# Fitting a minibinder to a GIY-YIG domain

A proline marks the spot where a loop runs into a strand on our target, a bacterial GIY-YIG domain-containing protein. The binder is a helical miniprotein of 87 residues. Every structure and outcome here is computed, and none has been measured.

Target: MNEGWQLYIVQTAAGALYTGITTDVTRRVEQHAAGRGARALRGRGPLALVYRCDAGDRAAASRLEYQVKQLSRQQKLRLVAQQPDCLVSWLTQAG

Starting binder: MEEFMRLVRAIAEAAERYLRGEPSEETARRAEEAVRELARLLLSEEFRRPRRYRDVNVRQLAKRARRAGLTEVASQLEELLRRIESQ

This is the structural model for those sequences.
């Protein structure tokens, strides 16, 4: 499926922010919570989803994921606080 | 967001205590209160519109509470999920 990718951010119990892309956020978050997802999130529960947005096709989602991962922690916290509907626009303004 | 994470943590920790074999009426009562507070927060206008992540979190808490045997907490979370999904 070329469309339907979403970018999401999960927060750990310690407050760390993890960025990912997937076609099924519900299933992916369940995998993380069960310890079957990203190794970086294992043992870091409870986890909470704190952001999600439509990211288009896989290539577009991958570009957004890269850009979000380059943000400082402060910038990620601001992204989560502001909850933009259009991540592309938000990232363009943030630089 | 601090309030959201505090409530999520409180409910998850109650479920963990039950899974470890440490159930108590006090733990269940406090977790039920946390669910009511979470419902008020997640159904508020400011939290509802831009927060397309509410259902995922509530679903996961409900599953964990059910597995832990926190039956009333799980039932309340499942009802909250239905309300969110009907919006």
């Amino acid at each position: 499926m070329n469309e339907g990718w979403q970018l999401y951010i999960v927060q750990t119990a310690a407050g760390a922010l993890y960025t990912g892309i997937t076609t099924d956020v519900t299933r992916r978050v369940e995998q993380h919570a069960a310890g079957r997802g990203a190794r970086a999130l294992r043992g870091r529960g409870p986890l909470a989803l704190v952001y999600r947005c439509d990211a288009g096709d896989r290539a577009a989602a991958s570009r957004l994921e890269y850009q979000v991962k380059q943000l400082s922690r402060q910038q990620k916290l601001r992204l989560v606080a502001q909850q933009p509907d259009c991540l592309v626009s938000w990232l363009t303004q943030a630089g | 967001m601090e309030e959201f994470m505090r409530l999520v943590r409180a409910i998850a920790e109650a479920a963990e205590r039950y899974l470890r074999g440490e159930p108590s009426e006090e733990t269940a009562r406090r977790a039920e209160e946390a669910v009511r507070e979470l419902a008020r927060l997640l159904l508020s206008e400011e939290f509802r519109r831009p927060r397309r992540y509410r259902d995922v979190n509530v679903r996961q808490l409900a599953k964990r509470a059910r597995r832990a045997g926190l039956t009333e907490v799980a039932s309340q979370l499942e009802e909250l999920l239905r309300r969110i999904e009907s919006q």

Each mutant is built on and compared with the baseline, the best design so far. Residues belong to the binder unless marked as the target's.

1. What does F4L/R49I do? Prediction: it ranks far lower. F4, in helix 1, only grazes target A48 and L49, and loop residue R49 only grazes target D85. Yet the mutant cannot be placed reliably on the target, a result such light contacts do not explain.

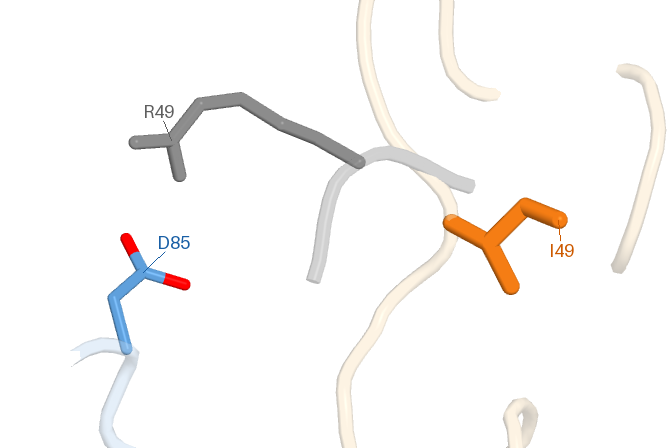
R49I overlaid on the baseline pose near target D85, with the old side chain gray, the new one orange and the target blue. Throughout, dashed lines are the polar contacts of just the one model drawn; only those that persist from model to model count as bonds in the text.

2. How does M1Q/R51K fare? Prediction: it comes out behind. The N-terminal methionine rests on target V50 and V80, while glutamine keeps only V80. Lysine, like arginine, meets target Q83. A polar amide may suit the valines less well.

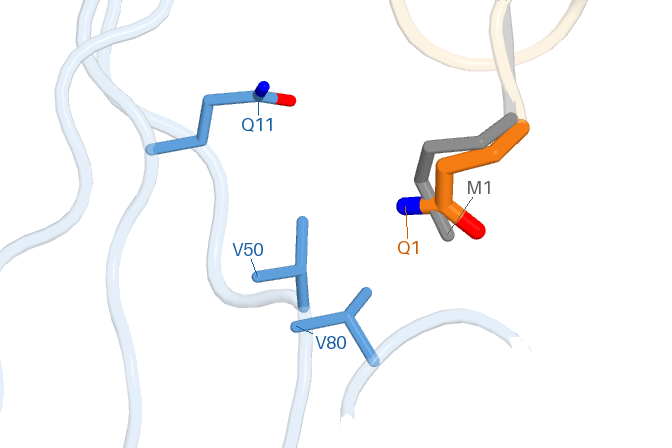
M1Q beside target Q11, V50 and V80.

3. What about Y53L/Q60V, in helix 3? Prediction: it ranks about level, and the baseline stays. Leucine keeps target L49 and V50 and adds Y51, while valine settles against target V29 and E30. Elsewhere, M1 loses target V50, and M5 trades target Q11 for V50. Gains and losses may cancel.

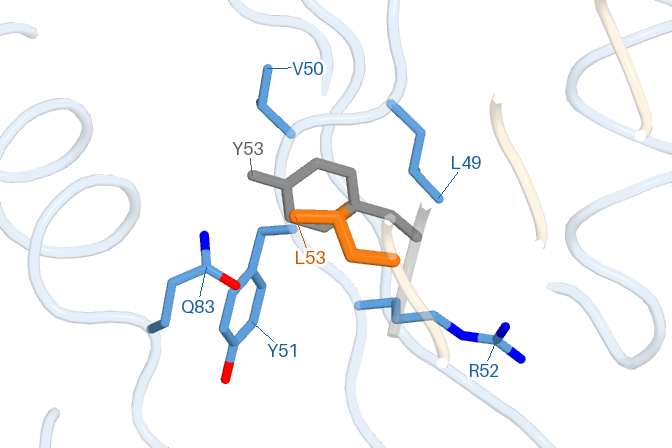
Y53L with target L49, V50, Y51, R52 and Q83.

4. What follows from Y53D/N57M? Prediction: the effect is strongly negative. No dependable pose emerges. Aspartate puts a charge where tyrosine covered the nonpolar target L49 and V50, and methionine cannot reproduce asparagine's hydrogen bond to the target L49 backbone. Either could be responsible.

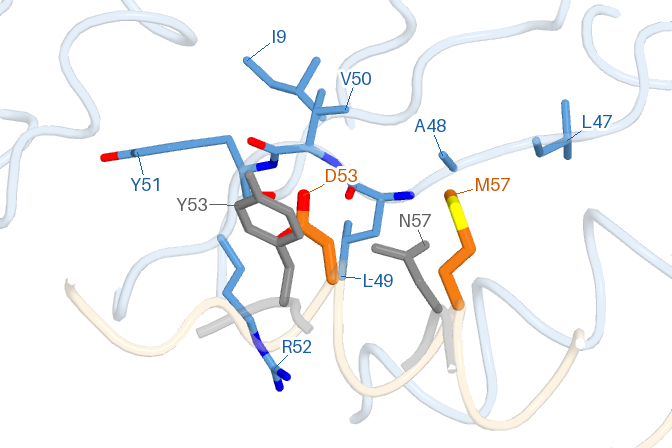
Y53D/N57M overlaid on the baseline pose along target L47 to R52.

5. How does helix 1 take M5L/R9F? Prediction: the mutant comes out far ahead and becomes the baseline. Arginine only brushed target A13 and P46, whereas phenylalanine nestles against target T12, A13, P46, L47 and A48. L5 loosens methionine's contact with target Q11 and A48. The ring's broad nonpolar face is the likelier cause, though the substitutions arrive together.

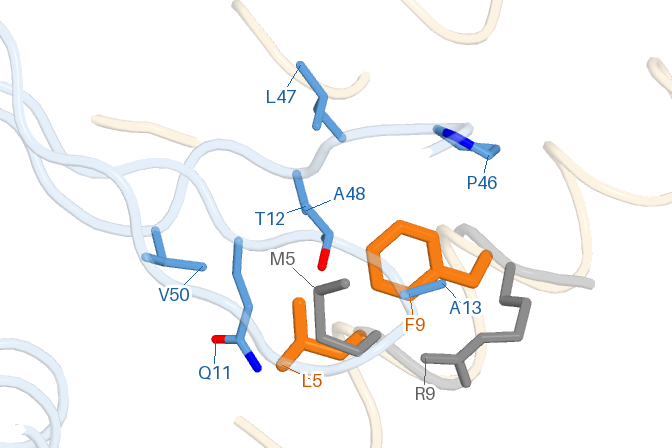
M5L/R9F among target Q11 to A13, P46 to A48, and V50.

6. Where does A12P/R51M land? Prediction: it ranks lower. Proline keeps alanine's contact with target P46, and methionine loses arginine's faint touch on target Q83. Proline lacks a backbone NH and may strain helix 1, outweighing a new hydrogen bond from Y53 to target Q83.

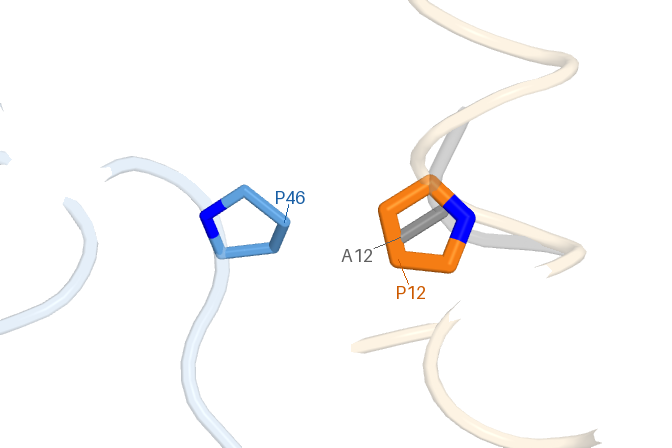
A12P next to target P46.

7. What happens with R51F/N57F? Prediction: it falls far behind. The binder has no convincing placement. R51 scarcely reached target Q83, but N57 hydrogen-bonded to the target L49 backbone. As in mutant 4, losing that amide is a plausible cause.

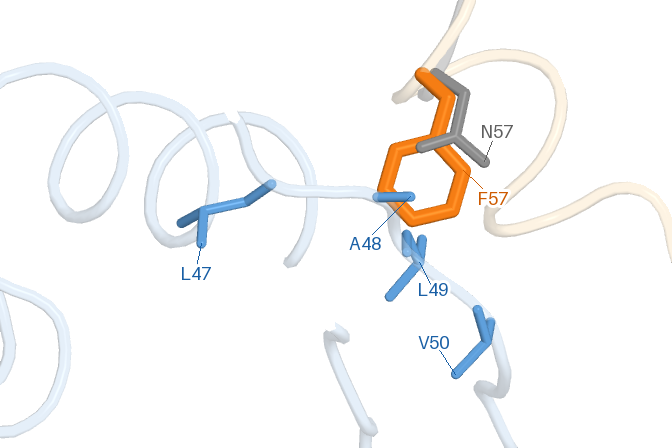
N57F overlaid on the baseline pose by target L47 to V50.

8. And R52Y/D55G, in helix 3? Prediction: the effect is negative. Binder R52 had a backbone hydrogen bond with target R52 and a salt bridge to target D54, while D55 paired with target R52. Neither replacement holds a steady contact, suggesting that the lost polar links matter.

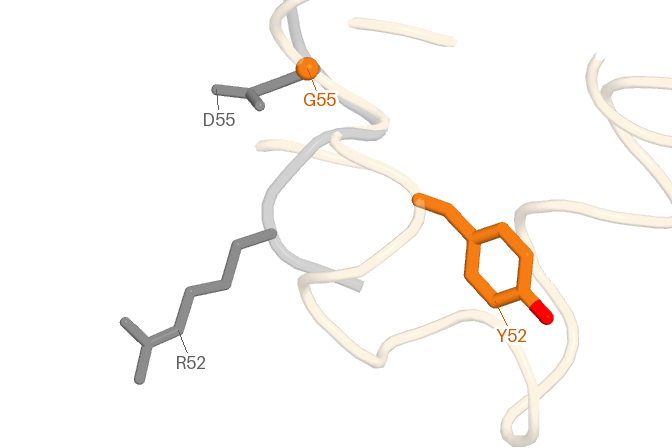
R52Y/D55G, with the old binder overlaid on the new pose.

9. What comes of Y53L/D55G? Prediction: it ranks much lower. The binder sits differently, with position 53 off target L49, V50 and Q83, and G55 merely skimming target A81 and Q82. Since Y53L was tolerated in mutant 3, suspicion falls on the missing D55 salt bridge or on glycine loosening the helix.

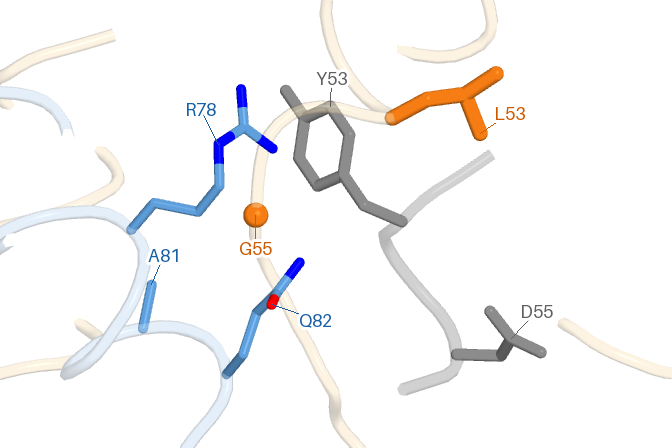
Y53L/D55G near target R78, A81 and Q82, with the old binder overlaid on the new pose.

10. How does F9N/D55E compare? Prediction: it comes out far behind. Small, polar asparagine reduces the ring's whole patch to a glancing contact with target P46. Glutamate keeps the charge but loses the salt bridge to target R52, so length may matter too.

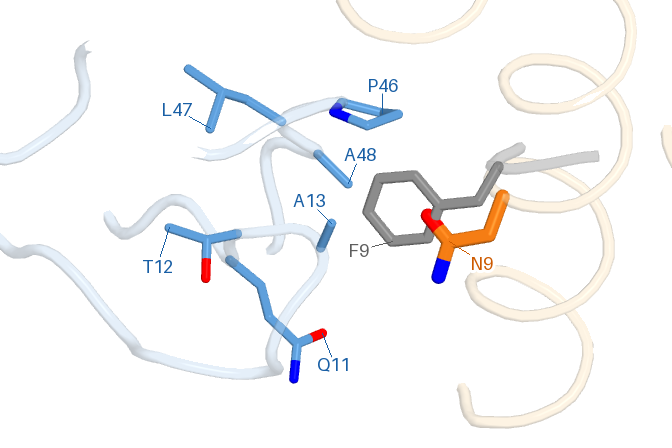
F9N with target Q11 to A13 and P46 to A48.

11. What is the effect of F9I/D55S? Prediction: sharply negative. In a different pose, isoleucine meets only target Q11, and serine drifts toward target A81 and Q82. Removing both ring and charge probably leaves too little to hold the earlier arrangement.

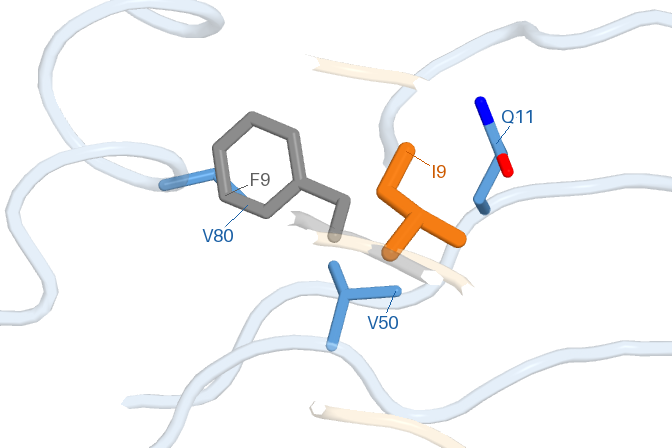
F9I near target Q11, V50 and V80, with the old binder overlaid on the new pose.

12. How about V8M/R59N? Prediction: it ranks lower. Methionine loses valine's slight contact with target A48. Asparagine hydrogen-bonds to target E30, which arginine hardly reached, and Q60 gains a hydrogen bond to the target L47 backbone. These contacts do not explain the drop.

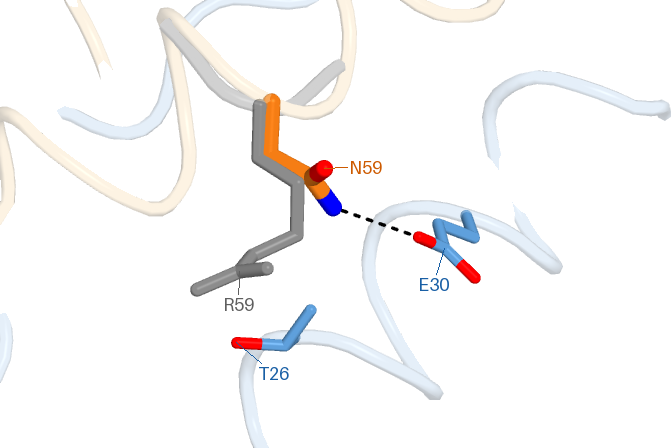
R59N beside target T26 and E30.

13. Where does F9I/D55F rank? Prediction: far lower. The binder moves, setting isoleucine on target V50 and the new phenylalanine on target R78 and A81. These contacts apparently cannot replace the F9 patch and the D55 salt bridge.

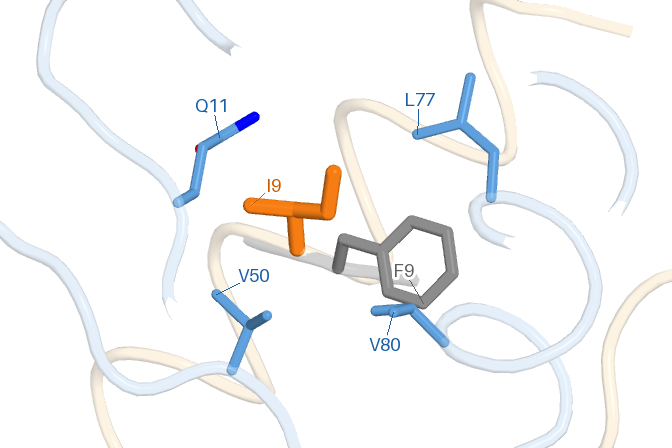
F9I near target Q11, V50, L77 and V80, with the old binder overlaid on the new pose.

14. What does R49K/Y53L bring? Prediction: the effect is positive, and both substitutions join the baseline. Where arginine had no lasting contact, lysine hydrogen-bonds to the target Q82 backbone and leans on target Q83. Leucine gives up target Q83 but spans target L49 through R52. Given Y53L's mixed history, its value seems to depend on its company.

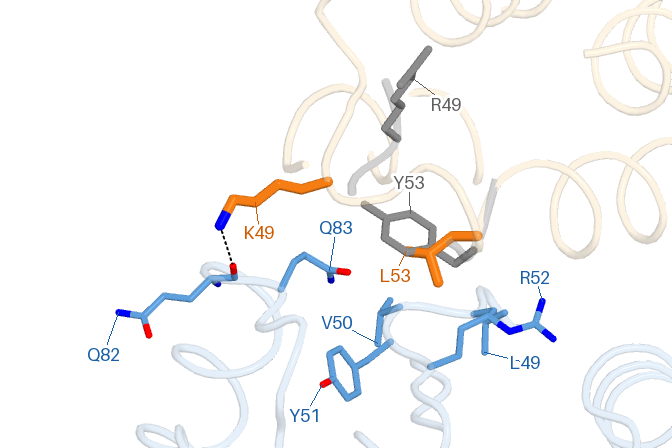
R49K/Y53L with target L49 to R52, Q82 and Q83.

15. What about E32R/Q60V? Prediction: it is roughly a tie, so the baseline holds. Position 32, in helix 2, makes no steady contact either way. Valine lies against target V29 and E30 just as glutamine did, which may be why little changes.

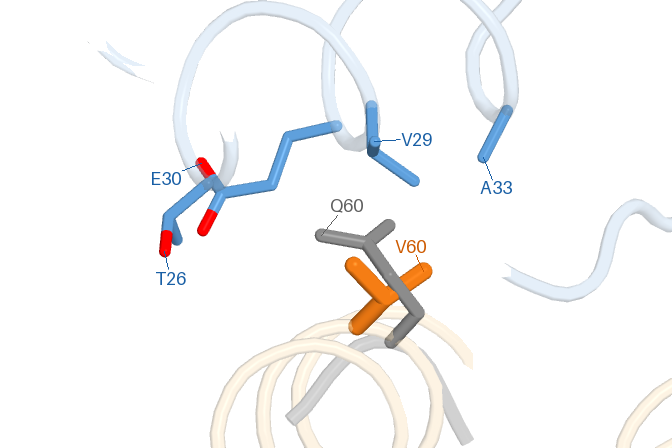
Q60V facing target T26, V29, E30 and A33.

16. How does F9L/E16M do? Prediction: it ends up far behind. The pose shifts, and leucine lands on target V80, away from the ring's patch. Methionine loses glutamate's contact with target P46, and Q60 leaves target V29 and E30. Hydrophobicity alone may not suffice at position 9.

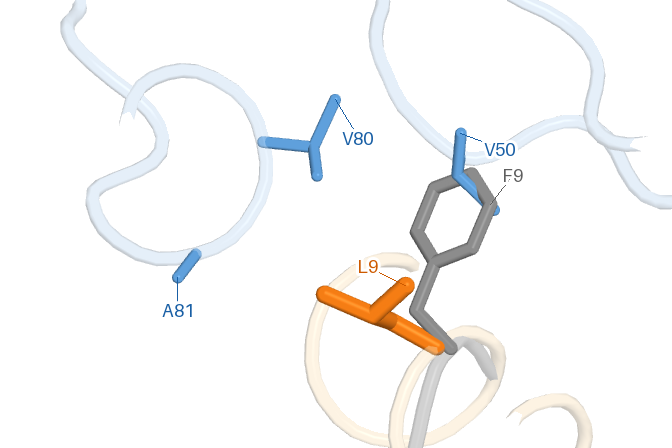
F9L near target V50, V80 and A81, with the old binder overlaid on the new pose.

17. What results from M1I/V56Y? Prediction: a large negative effect. Position 1 moves from target V50 and Q83 to A81. Tyrosine keeps valine's partners, target T26, V29 and L49, but binder R52 loses its backbone hydrogen bond with target R52, and L53 slips off that residue. The bulkier ring may be wedging helix 3 away.

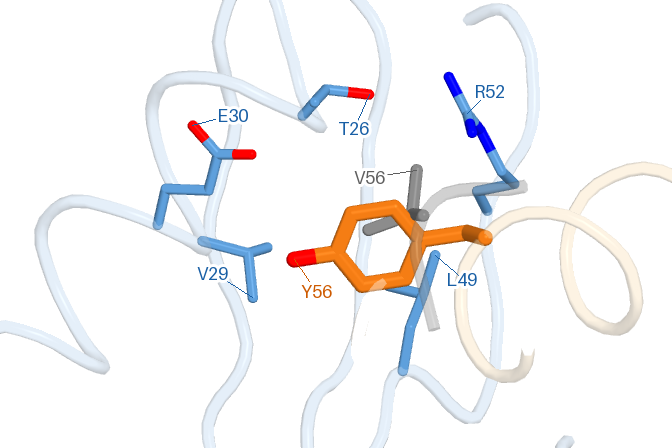
V56Y among target T26, V29, E30, L49 and R52.

18. How does A12G/P50Y fare? Prediction: it ranks higher and is carried forward. Glycine eases off target P46, while tyrosine in the loop rests on target Q83, which proline only grazed. K49 gains a hydrogen bond to the target A81 backbone, and binder R52 a salt bridge to target D85. A better-seated loop may explain the gain.

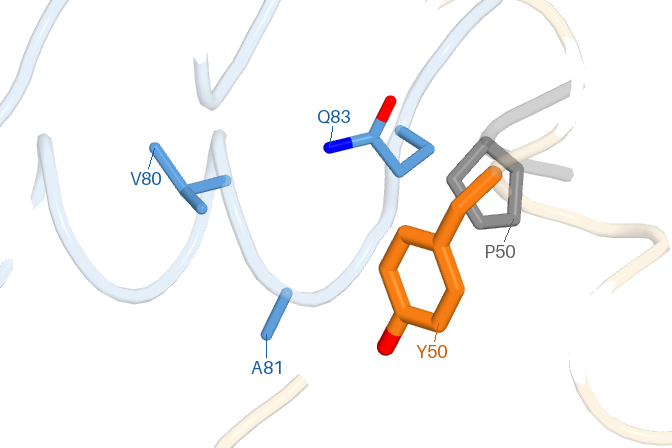
P50Y beside target V80, A81 and Q83.

The best design overall carries M5L/R9F/A12G/R49K/P50Y/Y53L. It ranks far higher than the start, with a confidently predicted interface.

Final binder: MEEFLRLVFAIGEAAERYLRGEPSEETARRAEEAVRELARLLLSEEFRKYRRLRDVNVRQLAKRARRAGLTEVASQLEELLRRIESQ

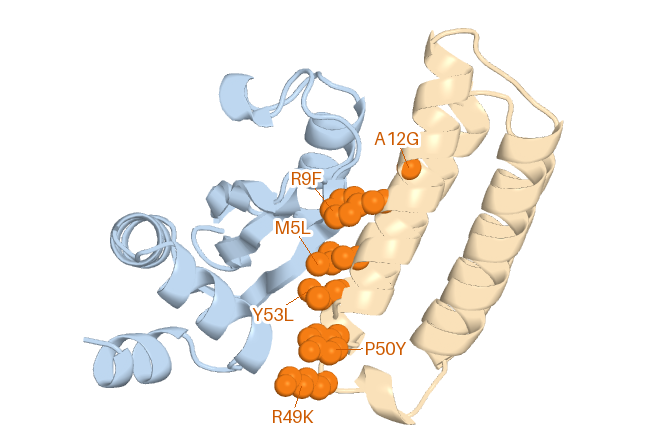
The final complex, with the target pale blue, the binder pale orange and side chains changed from the start as orange spheres.

So what does this target want? In helix 1, the predictions favor phenylalanine at position 9, spread across target Q11 to A13 and P46 to A48. Mutants swapping it for asparagine, isoleucine or leucine all fall far behind, though each carries a second substitution.

Along helix 3, they favor a hydrophobic residue at 53 against the target's strand, and a compact valine at 56 beside target T26, V29 and L49. Polar links surround these: N57 to the target L49 backbone, binder R52 and D55 to target R52, and K63 to target E30. In the preceding loop, lysine at 49 and tyrosine at 50 suit the stretch from target A81 to Q83.

Bearing in mind that every substitution comes paired, the predictions argue against replacing D55 or N57, putting an acidic residue at 53, crowding position 56, or adding a proline within helix 1.